# Shaping a minibinder for a Bola-like protein

Our starting design is an 88-residue helical minibinder. It lays its second helix across a helix and a strand of the target, a Bola-like protein from leotiomyceta, with its third helix helping along one edge.

Target sequence: MAETEPVPTSGVTEHTITTLLQKPATEGGLGEGTKVVKFGDDSGGCGQMLNATIVSESFQGKRSLARHKLVNSALKTDIAKIHAWTATCYTPEEWEKKQTASS

Starting design: SKLSKAAIKKRAARLKKRMAKLKKKFKKIKKKIAKKGKWTERKYYLINQLNSLFAIDLGDPEDEEEVNDLEEHVNYLEKLVDELEAAQ

A model of the two together, with the target as the first chain:
Amino acid sequence: MAETEPVPTSGVTEHTITTLLQKPATEGGLGEGTKVVKFGDDSGGCGQMLNATIVSESFQGKRSLARHKLVNSALKTDIAKIHAWTATCYTPEEWEKKQTASS
Amino acid sequence: SKLSKAAIKKRAARLKKRMAKLKKKFKKIKKKIAKKGKWTERKYYLINQLNSLFAIDLGDPEDEEEVNDLEEHVNYLEKLVDELEAAQ
């Protein structure tokens, strides 16, 4: 059997994730201008199955693998506490184009 | 020299096959950990990195740059799957 000790709410929230992502690169973050524009919790509010759409200048010139490595590194302490994590990563320019293309 | 479209398709197919095998292996390791494993922060971190990376839709590569990106992605997945396997 998997370890079944109660895992209460993880303590991981949109706020804690945003705080980590907004740290300067010298502290392992993606920079203060980084934004979480969408956030979801598929665990009914327990904070265990999270997803986010992240917009950051730090993704400029980087391919998808590099972007996800940056995100996962910045969020290490948070995603080490939860059961599922996914992210979508855009530069501000890519995000703006996506919003404009929908109209 | 640049690859032909046929060579790109063949290379991409091999890479997608490798990725599918890695995904099956990852699922087996997750089941084993869920059944009897000790859940550590390192295992959670590896699992969540892998979950996030397997979720990326890289589409069908159409040029050499795109197939090289797919290859880098599959190689990194393999590295993490191997690390998770060693950690269980």
């Amino acid at each position: 059997m998997a370890e079944t000790e109660p895992v209460p709410t993880s303590g991981v929230t949109e706020h804690t994730i945003t705080t980590l992502l907004q740290k300067p690169a010298t502290e392992g973050g993606l920079g203060e201008g980084t934004k979480v524009v969408k956030f979801g919790d598929d665990s009914g509010g327990c904070g265990q199955m999270l997803n986010a759409t992240i917009v950051s200048e730090s993704f400029q010139g980087k391919r998808s693998l590099a972007r996800h490595k940056l995100v996962n590194s910045a969020l290490k302490t948070d995603i080490a506490k939860i059961h599922a994590w996914t992210a979508t990563c855009y530069t501000p320019e890519e995000w703006e184009k996506k919003q404009t293309a929908s109209s | 020299s640049k690859l032909s479209k046929a060579a790109i398709k063949k290379r991409a197919a091999r890479l997608k096959k490798r990725m599918a095998k890695l995904k099956k292996k990852f699922k087996k390791i997750k089941k084993k950990i869920a059944k009897k494993g000790k859940w550590t922060e390192r295992k959670y971190y590896l699992i969540n990195q892998l979950n996030s990376l397997f979720a990326i839709d890289l589409g069908d590569p159409e040029d050499e740059e795109e197939v090289n990106d797919l290859e880098e992605h599959v190689n990194y997945l393999e590295k993490l799957v191997d690390e998770l396997e060693a950690a269980q």

On the binder's second helix, Y44, Y45 and N48 gather around the target's I79 to W85, while Q49, S52 and L53 face the target's H68 and N72. From the third helix, E65 and D69 form salt bridges with the target's R63.

Every structure and outcome here is a model's prediction, and none has been checked by experiment. We compare each mutant with the working design, the best one so far.

## 1. K36F/Q49L

K36F/Q49L ranks far lower than the start, and the model cannot place it reliably. The binder's K36 has no stable contact, but its Q49 rests against the target's N72. Leucine may be a poor neighbour for that polar amide, though the new phenylalanine could also be responsible.

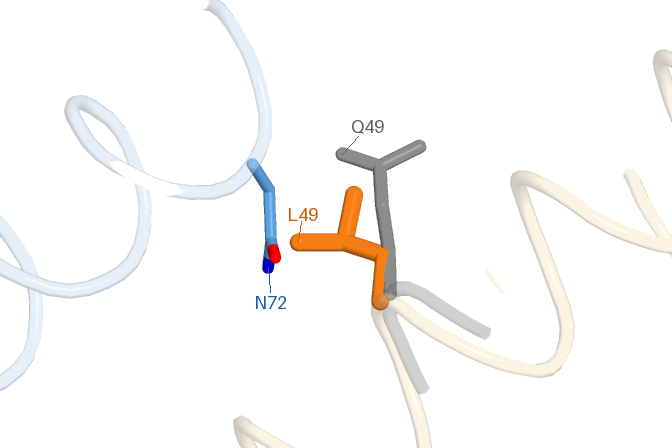
Q49L beside the target's N72, with the old side chain gray, the new one orange and target residues blue. The close-ups each come from a single predicted structure, whose polar contacts are dashed; a bond that most other predictions lack is treated as absent in the text.

## 2. Q49H/E72L

With Q49H/E72L, binding is much less likely, by the model. No dependable complex emerges. Histidine puts a rigid ring where flexible glutamine meets the target's N72, and leucine removes a charge next to the target's L65. Either could be the problem.

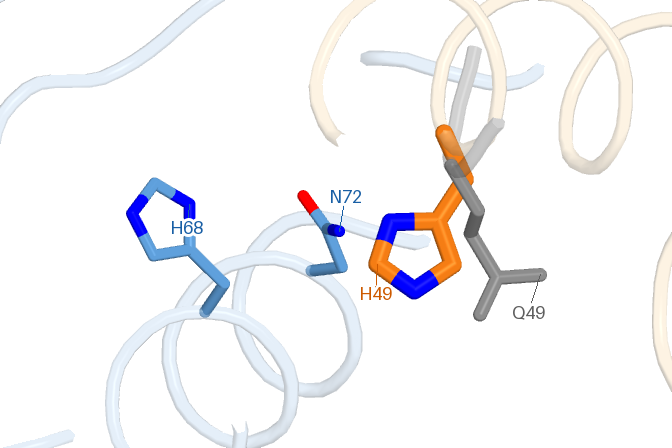
Q49H overlaid on the earlier pose, with the target's H68 and N72.

## 3. Y44V/H73N

Y44V/H73N also ranks far lower, with its placement uncertain. The binder's Y44 lies against the target's A80, I82 and H83, hydrogen-bonding to that histidine. Valine has neither the reach nor the hydroxyl, which seems a greater loss than the binder's H73, only grazing the target's L65.

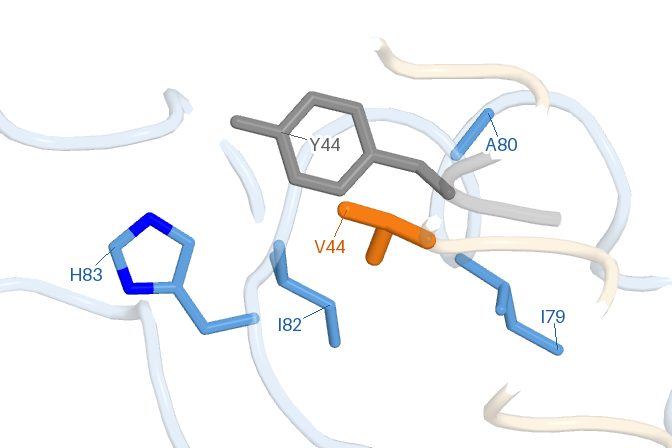
Y44V with the target's I79, A80, I82 and H83.

## 4. Y45E/Y76I

Next comes Y45E/Y76I, much less likely to bind in the model's view. It has no trustworthy pose. The binder's Y45 spreads over the target's N72, K76, I79 and A80 and hydrogen-bonds to the N72 backbone; glutamate would bring charge to a partly hydrophobic patch. Isoleucine also removes the ring lying on the target's L65 and K69.

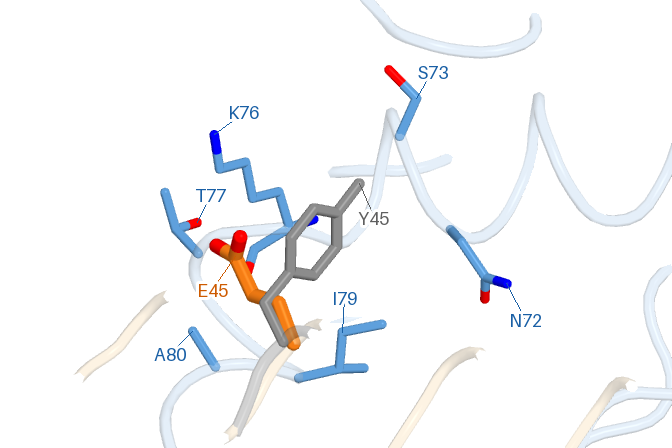
Y45E overlaid on the earlier pose, near the target's N72, K76, I79 and A80.

## 5. K35I/Y76F

K35I/Y76F ranks about level, so we keep the start. Binder position 35 has no lasting contact either way. Phenylalanine retains the target's K69 but lets go of L65, which the binder's H73 now meets. The tyrosine hydroxyl appears dispensable here.

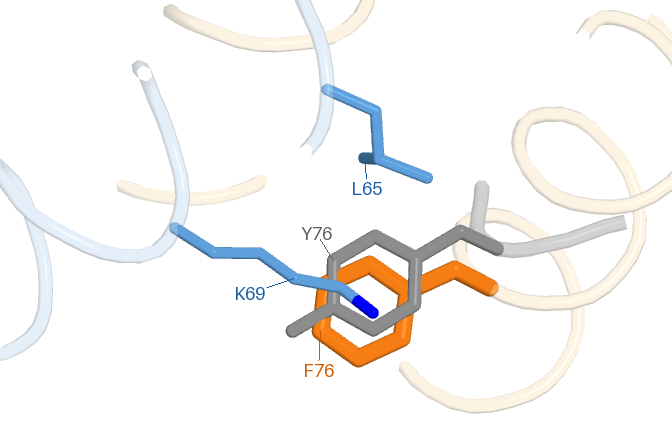
Y76F with the target's L65 and K69.

## 6. A55V/N68I

A55V/N68I ranks higher and becomes the working design. The contacts do not explain why. Valine, like alanine, only brushes the target's T86, binder position 68 makes no stable contact before or after, and the binder's E72 loses its hold on the target's L65. We carry both mutations forward without crediting either.

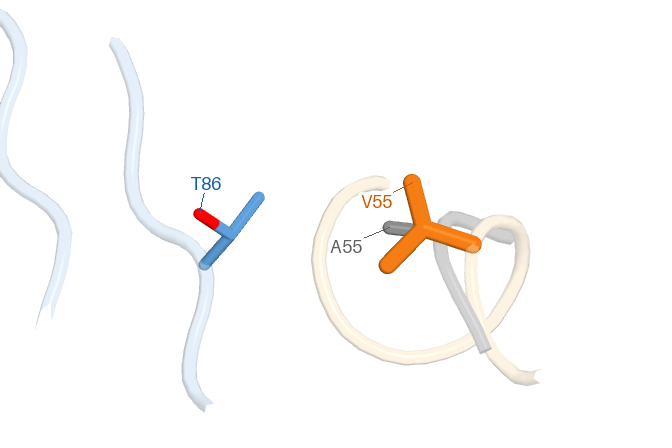
A55V beside the target's T86.

## 7. S52D/H73F

The model rates S52D/H73F much less likely to bind than our new working design. Aspartate adds charge where serine hydrogen-bonds to the target's N72, and phenylalanine adds hydrophobic bulk near the target's L65. Without a credible pose, this mutant alone cannot tell us which matters.

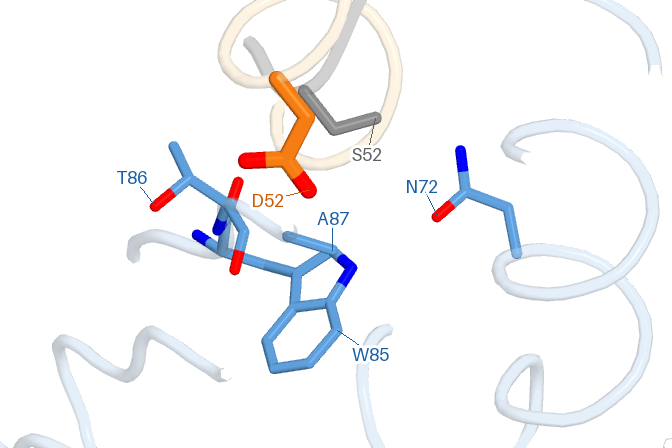
S52D overlaid on the earlier pose, with the target's N72, W85, T86 and A87.

## 8. K30R/H73F

K30R/H73F ranks far lower, although we do get a pose. Binder position 30 remains without a stable contact. The phenylalanine settles against the target's L65, while the binder's E65 stops pressing against the target's R63. A new hydrophobic contact, then, does not guarantee a better design.

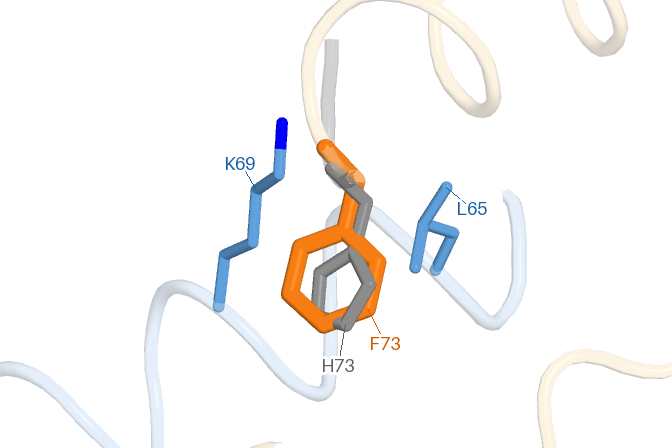
H73F with the target's L65 and K69, the old binder overlaid on the new pose.

## 9. Y44D/L53R

For Y44D/L53R, the ranking is again far lower and the binding mode unresolved. Aspartate gives up the ring that covers the target's A80, I82 and H83. Arginine replaces a compact hydrophobic neighbour of the target's H68 with a long, charged one. Both plausibly hurt.

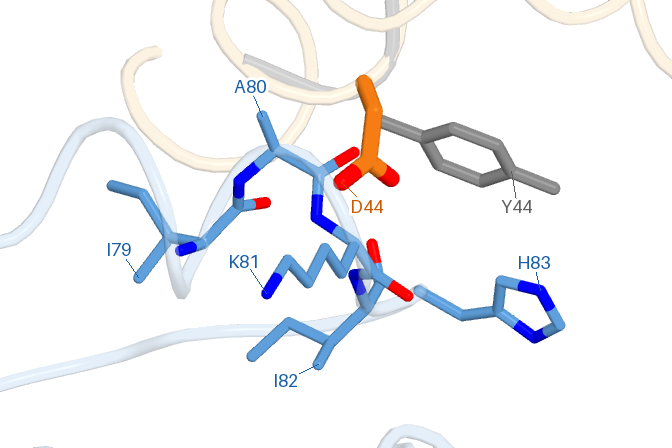
Y44D overlaid on the earlier pose, along the target's I79 to H83.

## 10. N48Q/Y76R

N48Q/Y76R is far less likely to bind, according to the model, which finds no convincing placement. The binder's N48 hydrogen-bonds to the target's backbone at I79, I82, A84 and W85. Such bonds demand precise geometry, so even one extra methylene could spoil them. We also lose the ring beside the target's K69, where arginine would bring a like charge.

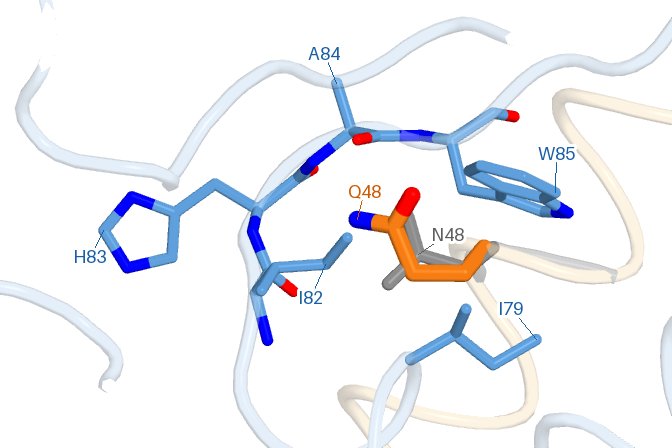
N48Q overlaid on the earlier pose, with the target's I79 and I82 to W85.

## 11. E41L/I56L

E41L/I56L looks mild, yet ranks far lower and cannot be positioned with confidence. The binder's E41 touches the target's A80, and its loop residue I56 meets the target's S64 and H68. Lost charge or altered branching might matter, but the contacts offer no clear explanation.

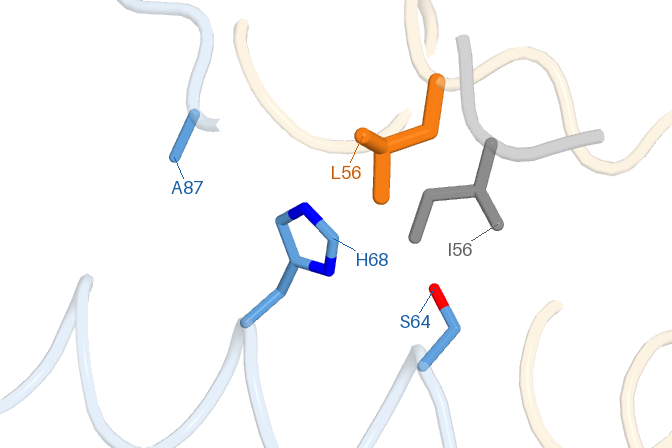
I56L with the target's S64, H68 and A87.

## 12. Y45M/N48F

By the model, Y45M/N48F has a much poorer chance of binding. Its pose is unreliable. Methionine cannot reproduce tyrosine's hydrogen bond to the target's N72, and phenylalanine has no polar group to offer the backbone around the target's I79 to W85. Hydrophobic bulk is probably no substitute for those bonds.

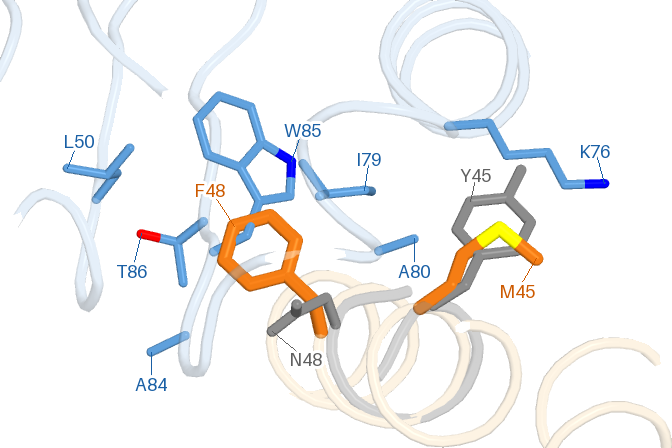
N48F and Y45M overlaid on the earlier pose, near the target's K76, I79, A84 and W85.

## 13. E41W/Y45E

E41W/Y45E ranks far below the working design, with no settled pose. Tryptophan may crowd the target's A80, and glutamate again removes the ring spanning the target's N72 to A80. Both mutants containing Y45E fall sharply, which casts suspicion on it without isolating it.

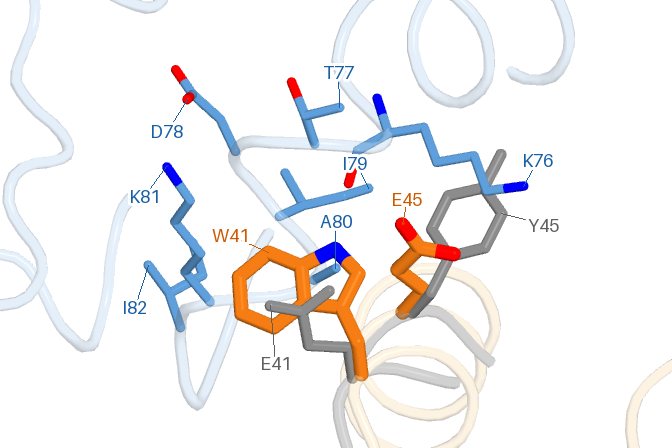
Y45E and E41W overlaid on the earlier pose, along the target's K76 to I82.

## 14. S52D/I56V

S52D/I56V is more likely to bind, by the model, and becomes the working design. Aspartate keeps serine's hydrogen bond to the target's N72 and adds bonds to its H68 and A87 backbone. It nestles against the target's H68, W85 and T86, and its own backbone bonds to that of W85.

Valine keeps the target's H68 but releases S64, and the binder's V55 now rests on the target's T86. A carboxylate linking the target's helix and strand is an appealing explanation, though the smaller valine may help it fit. The fall in mutant 7 may therefore reflect H73F.

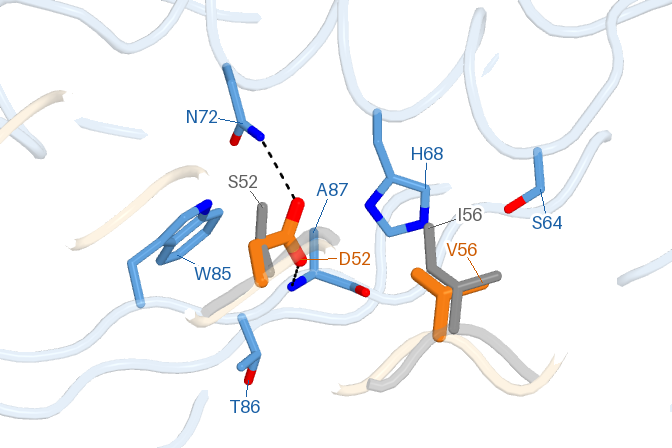
S52D and I56V with the target's S64, H68, N72, W85, T86 and A87.

## 15. E41P/H73F

Against this working design, E41P/H73F ranks far lower, and its placement is unclear. Proline, lacking a backbone NH, may disturb the binder's second helix where it meets the target's A80. Phenylalanine near the target's L65 is again a suspect.

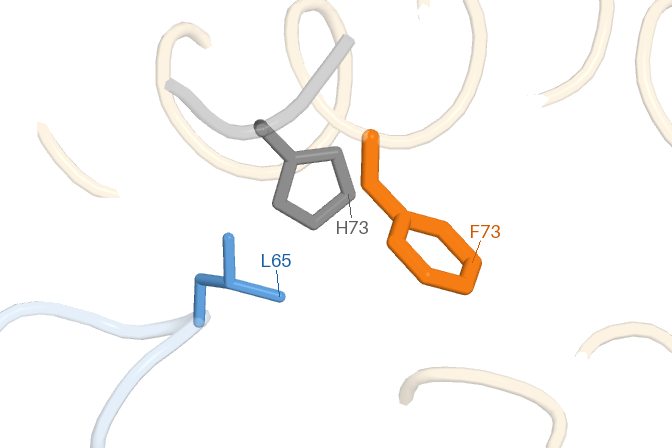
H73F beside the target's L65.

## 16. N51Q/E65D

N51Q/E65D is about as likely to bind, by the model, and we do not adopt it. Asparagine only skims the target's H83 to T86, whereas the longer glutamine hydrogen-bonds to the H83 backbone. Binder position 65 by now has no stable contact with either side chain. The added bond brings no evident net gain.

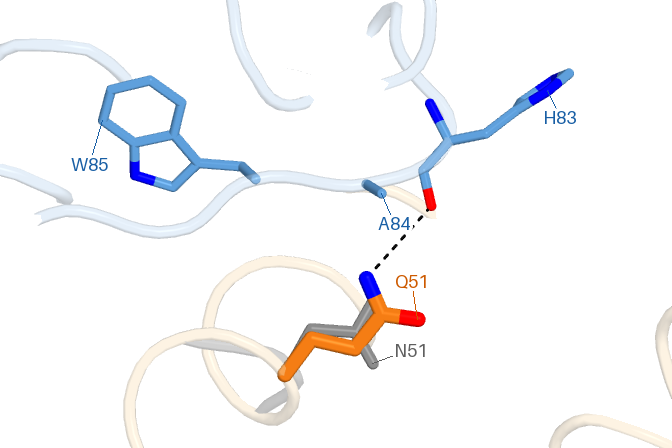
N51Q with the target's H83, A84 and W85.

## 17. Y45N/E72Q

Y45N/E72Q ranks lower and binds in a different predicted pose. Asparagine holds none of tyrosine's contacts with the target's N72, K76 and I79. Binder position 72, previously just grazing the target's L65, now hydrogen-bonds to the target's N72 and leans on its W85. This suggests that Y45 helps set the binder's orientation.

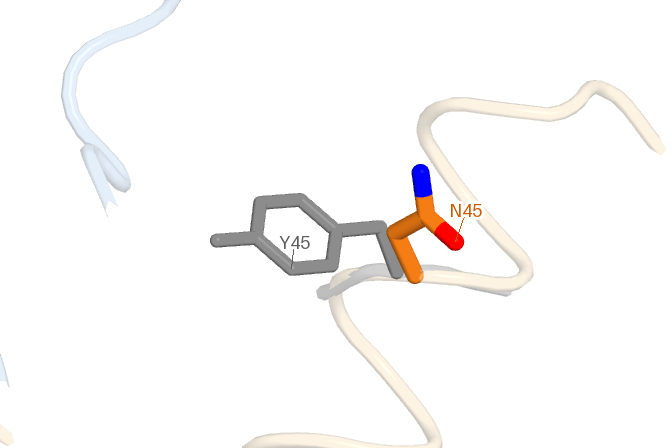
Y45N, with the old binder overlaid on the new pose.

## 18. P61V/H73F

P61V/H73F ranks far lower, without a reliable pose. The binder's P61 has no stable target contact, but may shape its loop. Every mutant with H73F has dropped sharply, whatever its partner, so phenylalanine near the target's L65 is the likelier cause, though it never appears alone.

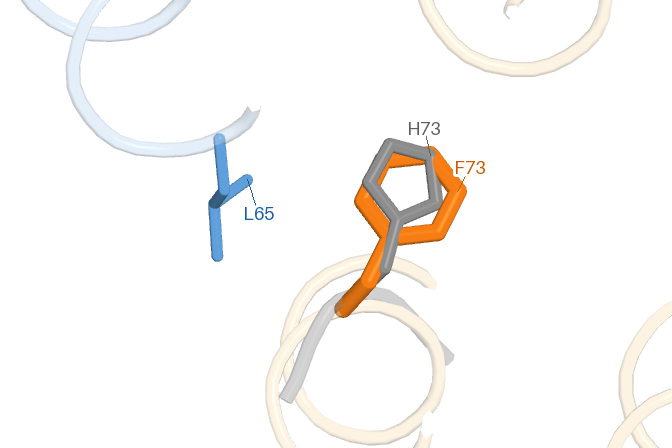
H73F overlaid on the earlier pose, beside the target's L65.

## What this target wants

The best design is mutant 14, carrying S52D/A55V/I56V/N68I. It ranks far higher than the start, and the model is confident in its interface.

Final design: SKLSKAAIKKRAARLKKRMAKLKKKFKKIKKKIAKKGKWTERKYYLINQLNDLFVVDLGDPEDEEEVIDLEEHVNYLEKLVDELEAAQ

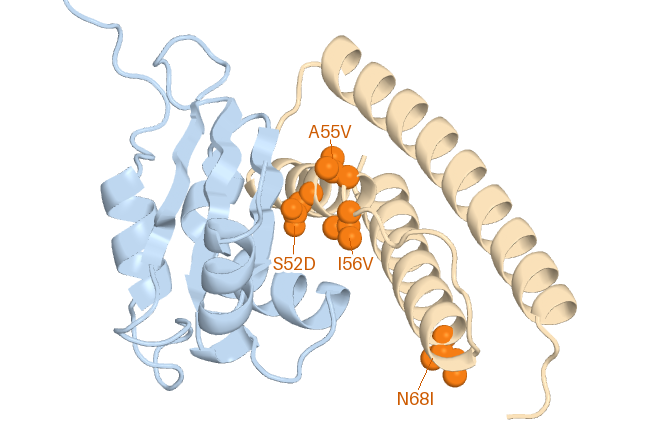
The whole final complex, with the target pale blue, the binder pale orange and side chains that differ from the start as orange spheres.

The predictions favor an interface carried by the binder's second helix. Keep tyrosines at 44 and 45, offering rings and hydrogen bonds to the target's H83 and N72, and asparagine at 48 for the target's backbone. They favor aspartate at 52, between the target's H68, N72 and strand, together with valines at 55 and 56. The binder's E41, Q49 and L53 are best left in place. On the third helix, retain D69 for its salt bridge to the target's R63, and an aromatic ring at 76 against the target's K69.

Mutations always come in pairs here, so individual blame is an inference. With that caution, the predictions argue against replacing the binder's Y44 or Y45, enlarging its N48, or putting phenylalanine at its position 73.